The target is a peptidase A2 domain-containing protein from a Chloroflexota bacterium.

Target sequence: MKTVATFEYLPRLDSDFGFSYETKITVTFVHKARRLETIAFLDSGADITVLPYRIGARLGLILSEGNKIEFATATGNRFVLSVHQIGLKIGESDFAIVRIGWAQTDEVEMLIGRLDVFNHFTFEFNHNKQEIRVKQ

Starting nanobody, numbered sequentially along the chain: QVQLVESGGGLVQPGGSLRLSCAASRSISSFLTVGWYRQAPGKERESVASHYRSLGSGYADSVKGRFTISRDNAKNTVYLQMNSLKPEDTAVYYCTTYDDDEMEDSWGQGTQVTVSS

A model of the two together, with the target as the first chain:
Amino acid sequence: MKTVATFEYLPRLDSDFGFSYETKITVTFVHKARRLETIAFLDSGADITVLPYRIGARLGLILSEGNKIEFATATGNRFVLSVHQIGLKIGESDFAIVRIGWAQTDEVEMLIGRLDVFNHFTFEFNHNKQEIRVKQ
Amino acid sequence: QVQLVESGGGLVQPGGSLRLSCAASRSISSFLTVGWYRQAPGKERESVASHYRSLGSGYADSVKGRFTISRDNAKNTVYLQMNSLKPEDTAVYYCTTYDDDEMEDSWGQGTQVTVSS
């Protein structure tokens, strides 16, 4: 496997623990003629990648082309996702065709989850170096 | 207005190989993307492989490492090499293109691939 990107942890100084880190990465989403480079949380605990409403809209997603599912969080909150296939590229990688859930609200975090992603990319978390390496 | 004609489908045993071809009625080098979708009976259509002019090839997880998309611009033909075929790959396979200048998708008529023992 080849390293295609390396990202530094982002420190949070005002957490309840005094000091903590966020694992955010830069990704490129592709849909038809639309291309968007953005920052998302890398969340190995999430089943599916979630896009806020504004991000799917910028990619030109159309609700009627997606399959709606109802999703429940661990806290029991429910919301509707529209499932679409888009291209995902990280750094120098080849892109992957991945299923994502398009939320119909901007009150969600943008997450990179496991579905279709973790079989295309290997993520190495090195806490001592405070970095994430992405391999493909 | 581009016409796409798929060929190369058929019946094959699990573990076998097929090569699908998609002949286009005009130069395929002008399309932003060329790709392959499939639809099995009772299932939703899914993208399995795409080639973006500026980004290269991408694959769905279910076919990664087994399928390879390619194009021959001189012959105006898109290919899908399908190896290590599984019964789950049984579907009608469609060639697609996206023309960013006209903002238009085009689809072929489809070719049946059946993988059974």

All structures and outcomes here come from computational prediction, and none has been measured.

The first trial makes the substitution F31I in the binder's CDR1 loop, where F31 has no consistent contact with the target. With this change, predicted binding improves, and the variant becomes the parent sequence. I31 makes no consistent contact either, but binder T33, S47 and D100 now rest against target K32, Q85 and A33, respectively. The smaller side chain may act indirectly, by letting the loop settle differently.

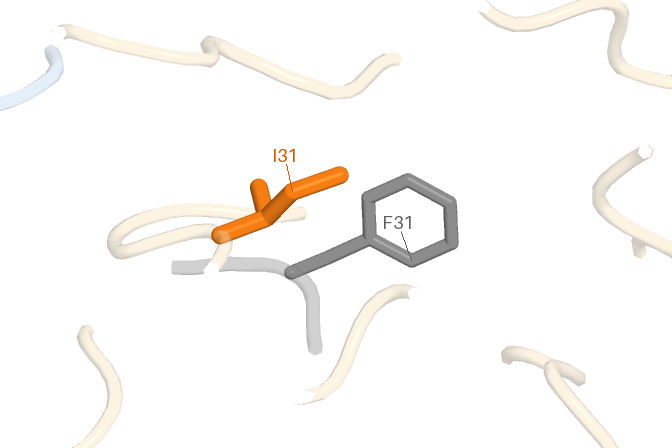
The F31I site, with no target residue near enough to draw; close-ups show the old side chain in gray, the new in orange and target residues in blue. Here and below, any dashes link polar atoms that lie close in one sampled model; some don't hold up in repeat predictions, and the text doesn't count them.

Next comes G58M in CDR2, replacing a glycine that grazes target F95 and I97. Binding-wise, the variant is predicted to be severely impaired. No reliable binding pose emerges, so there are no new contacts to read. Binder residues 57 and 59 hydrogen-bond to the target's backbone, and there may be no room for a long side chain between them.

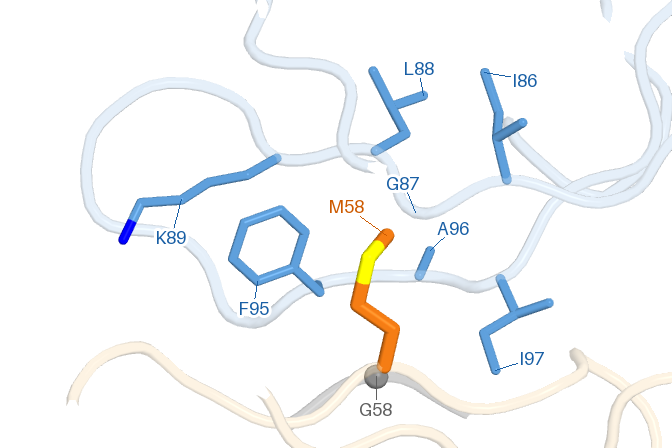
G58M overlaid on the parent pose, near target G87, F95, A96 and I97.

The third trial combines L55R, S57F, Y98F and D105N. Binder L55 lies against target R35 and F95, and binder S57 shares a backbone hydrogen bond with F95. In CDR3, Y98 contacts target K32 and A33, while D105 forms a salt bridge with that lysine. Grafting this set onto the parent sequence greatly loosens its predicted grip, leaving its position uncertain. An arginine facing target R35 and a lost salt bridge are both plausible costs, though neither is tested alone.

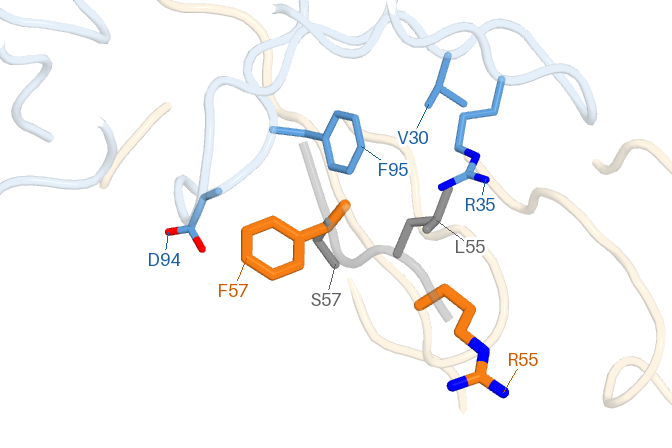
L55R and S57F overlaid on the parent pose, with target V30, R35, D94 and F95.

The fourth trial pairs L55V with Y59F. Binder L55 touches target R35 and F95, while binder Y59 uses its backbone to hydrogen-bond with target I97 and H120. Adding the pair is expected to make binding weaker. V55 reaches only F95, and F59 keeps the bond to I97 but loses the one to H120. Valine may be too short to span both partners. The lost hydrogen bond comes from the backbone, so removing tyrosine's hydroxyl does not directly explain it.

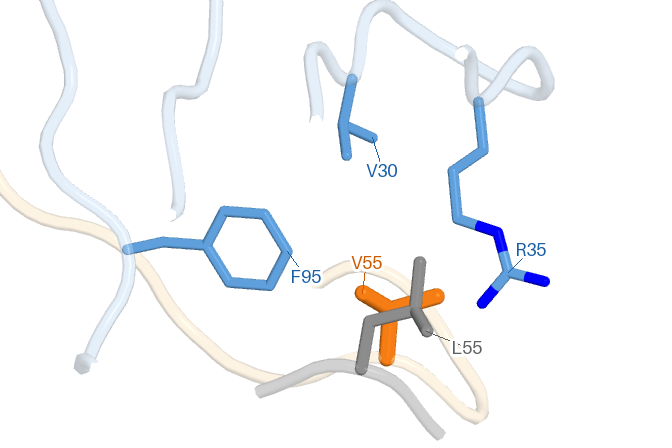
L55V beside target V30, R35 and F95.

L55I, tried alone, changes the shape of the side chain lying on target R35 and F95 without changing its size. The computed binding call is a loss. Like valine, isoleucine holds F95 and lets go of R35. Both branch right next to the backbone, which suggests that leucine's more distant branch is what lets it cover the two residues.

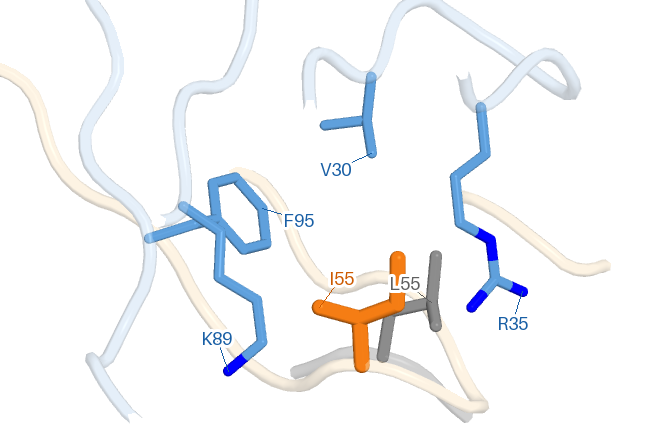
L55I among target V30, R35, K89 and F95.

The sixth trial brings together L32A, T33I, Y59W and D100S. Binder L32 and D100 touch target A33, binder T33 leans on target K32 and hydrogen-bonds to its backbone, and binder Y59 bonds to target I97 and H120. As I read the prediction, this is a large loss for binding, with no dependable pose. The set shortens both side chains next to A33 and removes a hydrogen-bonding hydroxyl, and any of those changes could contribute.

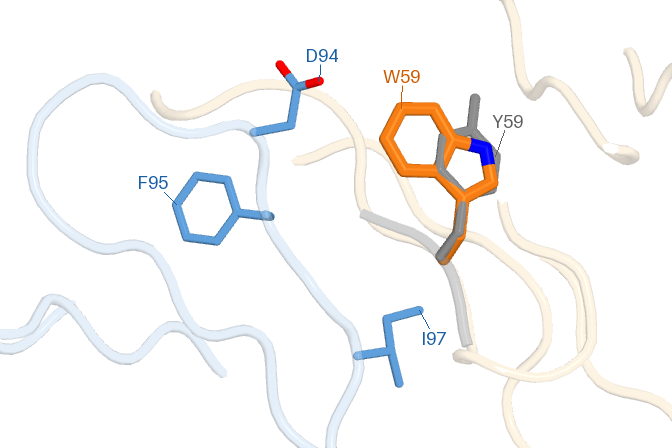
Y59W overlaid on the parent pose, near target D94, F95 and I97.

Y52R and Y59R exchange two CDR2 tyrosines for arginines. Y52 sits on target V30 and F95, and Y59 makes its backbone bonds to target I97 and H120. If both substitutions were made, binding would be expected to suffer badly. The binder can no longer be placed with confidence. Target V30 and F95 form a hydrophobic patch that probably suits a ring better than a charge, although R59 may share the blame.

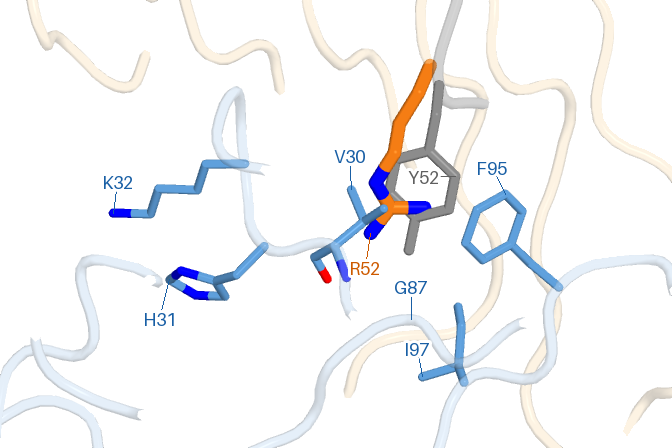
Y52R overlaid on the parent pose, with target V30, K32, F95 and I97.

D100S now appears by itself, shortening and neutralizing a CDR3 residue that rests on target A33. In binding terms, the modelled variant is heavily impaired and has no well-defined pose. This substitution could therefore be enough to account for the sixth trial. A contact with alanine hardly explains so large an effect; perhaps the aspartate helps CDR3 hold its shape.

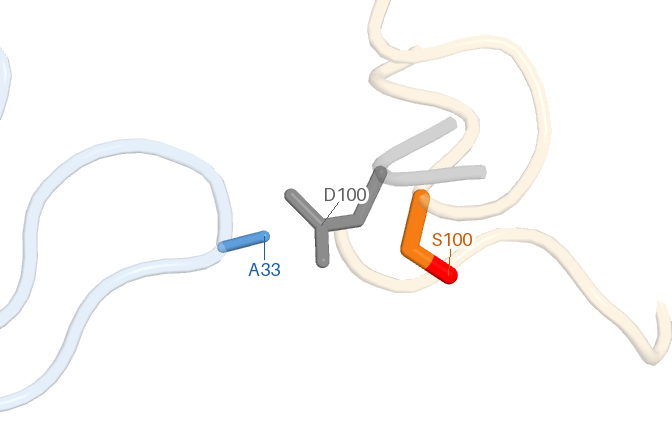
D100S overlaid on the parent pose, next to target A33.

The ninth trial makes G58P and Y59N, where the binder's glycine skims target F95 and I97 and its tyrosine bonds to target I97 and H120. Building these into the parent sequence is predicted to loosen its hold sharply, and no trustworthy complex results. Proline restricts the backbone and lacks an amide hydrogen, so it may distort the stretch that pairs with the target. The part played by N59 cannot be separated out.

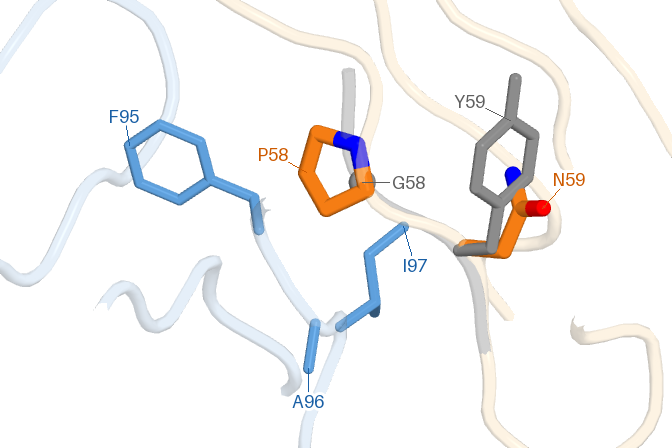
G58P and Y59N overlaid on the parent pose, along target F95, A96 and I97.

Y52W and Y59S enlarge the ring on target V30 and F95 and shrink the residue bonded to target I97 and H120. Adding them to the binder should weaken binding, according to the prediction. W52 keeps both partners and also reaches target G87, while S59 retains only the I97 bond. Binder D105 stops pressing on target K32, and binder D61 comes close to the similarly charged target D116. Both F59 and S59 variants lose the H120 bond, hinting that tyrosine helps position the backbone.

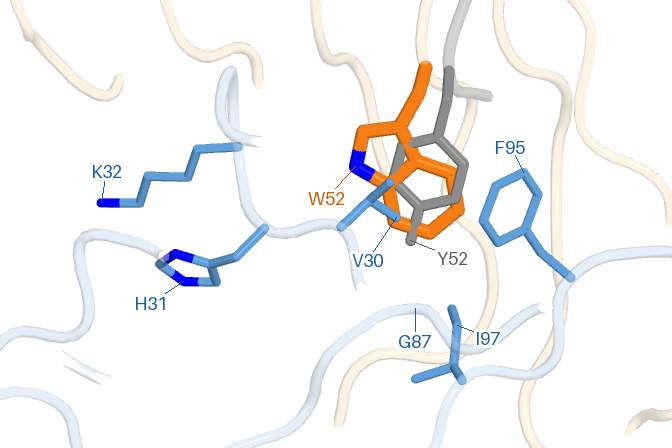
Y52W surrounded by target V30, K32, G87 and F95.

The eleventh trial couples S57T with G58M. Binder S57 pairs its backbone with that of target F95, and binder G58 lightly brushes target F95 and I97. The predicted call against the target is a large loss, with the binding geometry unresolved. This matches G58M alone, so a neighboring threonine does not appear to relieve the suspected crowding.

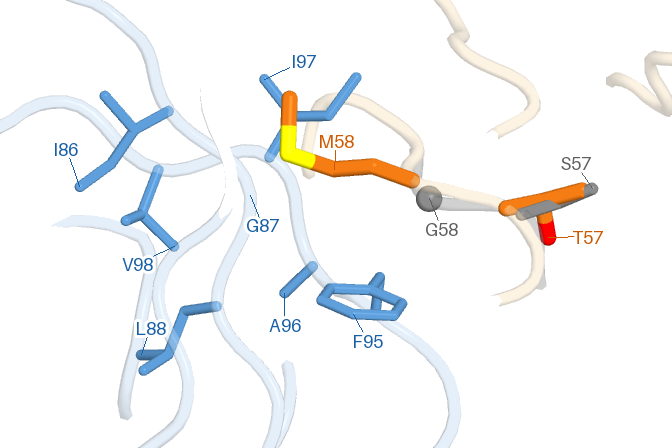
S57T and G58M overlaid on the parent pose, near target G87, F95, A96 and I97.

L32V and Y98W come next. Binder L32 contacts target A33, and binder Y98 lies against target K32 and A33. The way I see it, the pair is a predicted gain for binding, and it is carried into the parent sequence. V32 and W98 keep the same partners. Binder Y52 picks up target R35, binder D100 leaves target A33, and binder D61 approaches the negative charge of target D116. A larger ring and a smaller aliphatic residue may fit well together around A33, but the contacts offer no clear explanation.

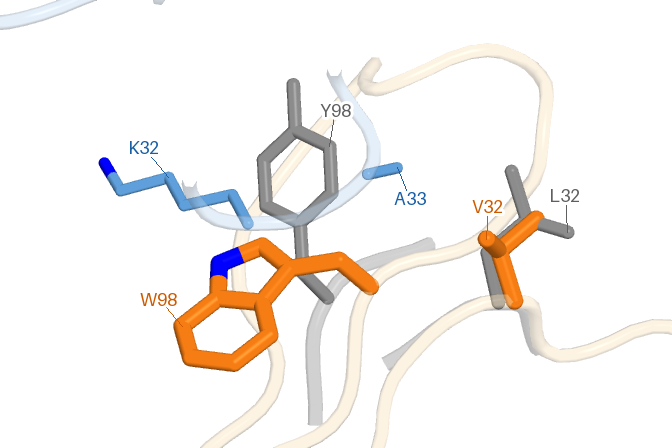
L32V and Y98W beside target K32 and A33.

The thirteenth trial introduces T33V, S54T, L55A and W98R. Binder T33 hydrogen-bonds to the backbone of target K32, and binder S54 just reaches target R35. Binder L55 now lies on target R35 and K89, and binder W98 on target K32 and A33. If these changes were made, predicted binding would be seriously compromised. No convincing pose is found. The set removes a hydrogen-bonding hydroxyl, trims a hydrophobic contact and puts a positive charge near target K32, so several costs may add up.

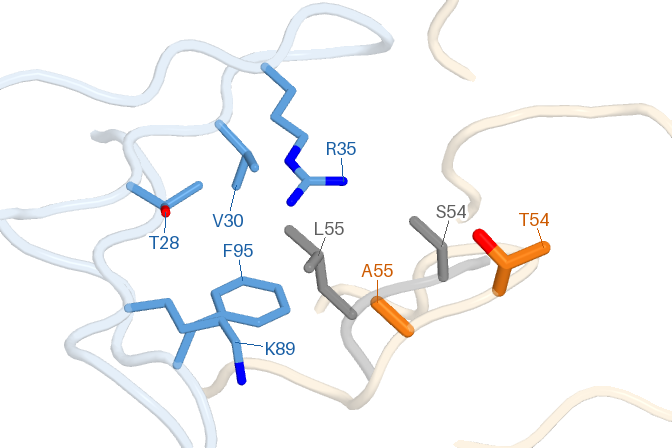
S54T and L55A overlaid on the parent pose, with target V30, R35, K89 and F95.

I31F, V32L, T33R and V34M rewrite a stretch of CDR1. Binder I31 and V34 have no stable contact with the target, while binder V32 touches target A33 and binder T33 bonds to target K32. For binding, this variant is computed to be much worse, and its placement is unreliable. The first two substitutions restore starting residues. Of the others, R33 may be repelled by target K32, and M34 may disturb the nanobody's own packing.

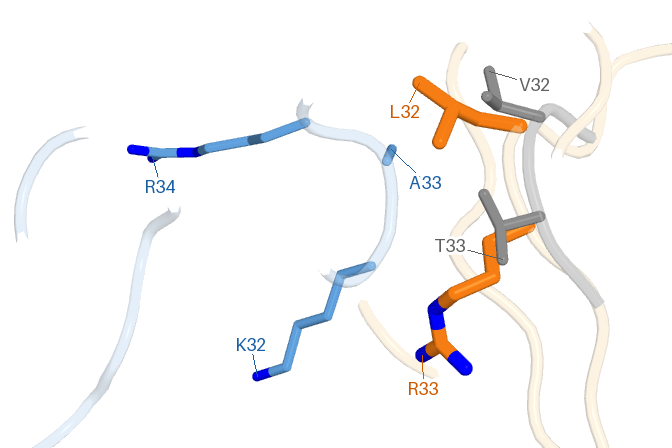
V32L and T33R overlaid on the parent pose, near target K32, A33 and R34.

The fifteenth trial makes V32L, T33Q, S50L and W98Y. Binder V32, T33 and W98 gather around target K32 and A33, while S50 in CDR2 has only glancing contact with target F95 and I97. Grafting these onto the parent sequence improves its predicted grip, and all four are kept. L50 now sits firmly against F95 and I97. Binder L32 still meets A33, binder Y98 keeps only K32, and binder Q33 merely brushes that lysine. Binder Y52 trades target R35 for contact with K32 and a hydrogen bond to its backbone, binder L55 gains target V30, and binder S47 no longer leans on target Q85.

Because V32L and W98Y undo the twelfth trial, the advance over the F31I design rests on T33Q and S50L together. Leucine covering more hydrophobic surface is the likelier reason, but no variant isolates it.

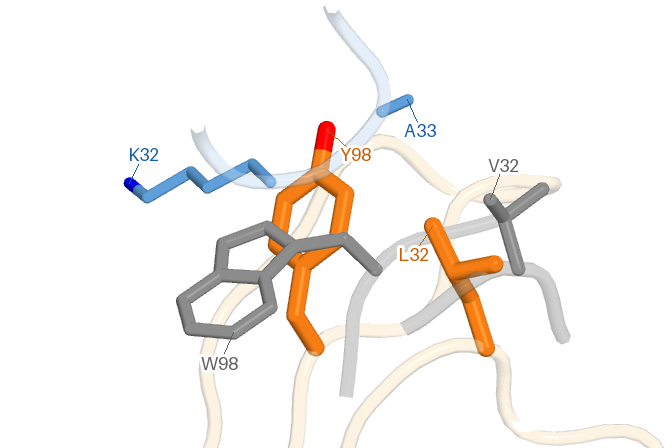
V32L and W98Y beside target K32 and A33.

The next trial applies Q33E, L50W, Y52K and S57A. Binder L50 covers target F95 and I97, and binder Y52 engages target V30, K32 and F95. Binder Q33 only skims target K32, as binder S57 does target D94 and F95. Adding this set is expected to make binding far weaker, and it yields no credible pose. Tryptophan may overfill the space that leucine occupies, while lysine, like arginine earlier, puts a charge on the hydrophobic patch.

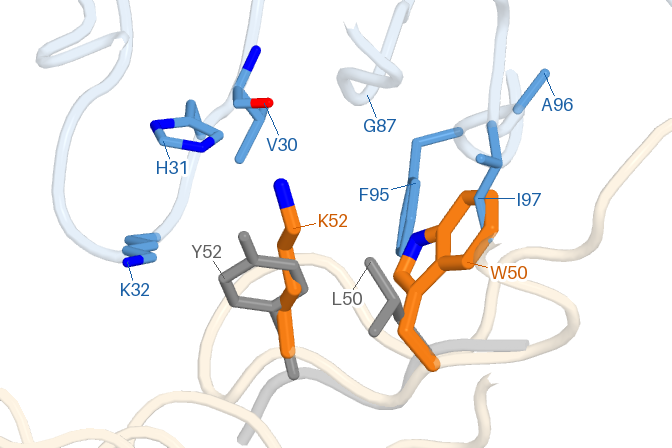
L50W and Y52K overlaid on the parent pose, with target V30, K32, F95 and I97.

The best design is that of the fifteenth trial. It differs from the start by F31I, T33Q and S50L, has a confidently modelled interface and is predicted to bind far better.

Final sequence: QVQLVESGGGLVQPGGSLRLSCAASRSISSILQVGWYRQAPGKERESVALHYRSLGSGYADSVKGRFTISRDNAKNTVYLQMNSLKPEDTAVYYCTTYDDDEMEDSWGQGTQVTVSS

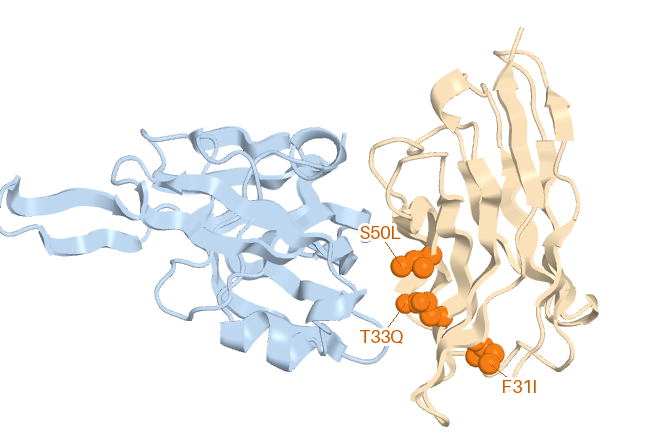
The whole final complex, with the target pale blue, the binder pale orange and the side chains that differ from the start as orange spheres.

The predictions favor a binder whose CDR2 covers target V30, F95 and I97 with hydrophobic side chains: leucine at 50, tyrosine at 52 and leucine at 55, which also reaches target R35 alongside a hydrogen bond from binder S54. They favor keeping glycine at 58 and tyrosine at 59, where the binder's backbone pairs with target I97 and bonds to target H120. Around target K32 and A33, the preferred binder has an aliphatic residue at 32, an aromatic one at 98 and a salt-bridging aspartate at 105, with I31 and D100 possibly helping through loop shape. The framework adds contacts that no trial tests: binder E44 with target N67, binder S47 with target Q85, and binder D61 and K64 with target N119 and H120.

The clearest substitutions to avoid, each predicted to weaken binding alone, are G58M, D100S and, less severely, L55I. Proline at binder position 58 and positive charges at 33, 52, 55, 59 or 98 also look unfavorable, though that evidence comes only from combined substitutions.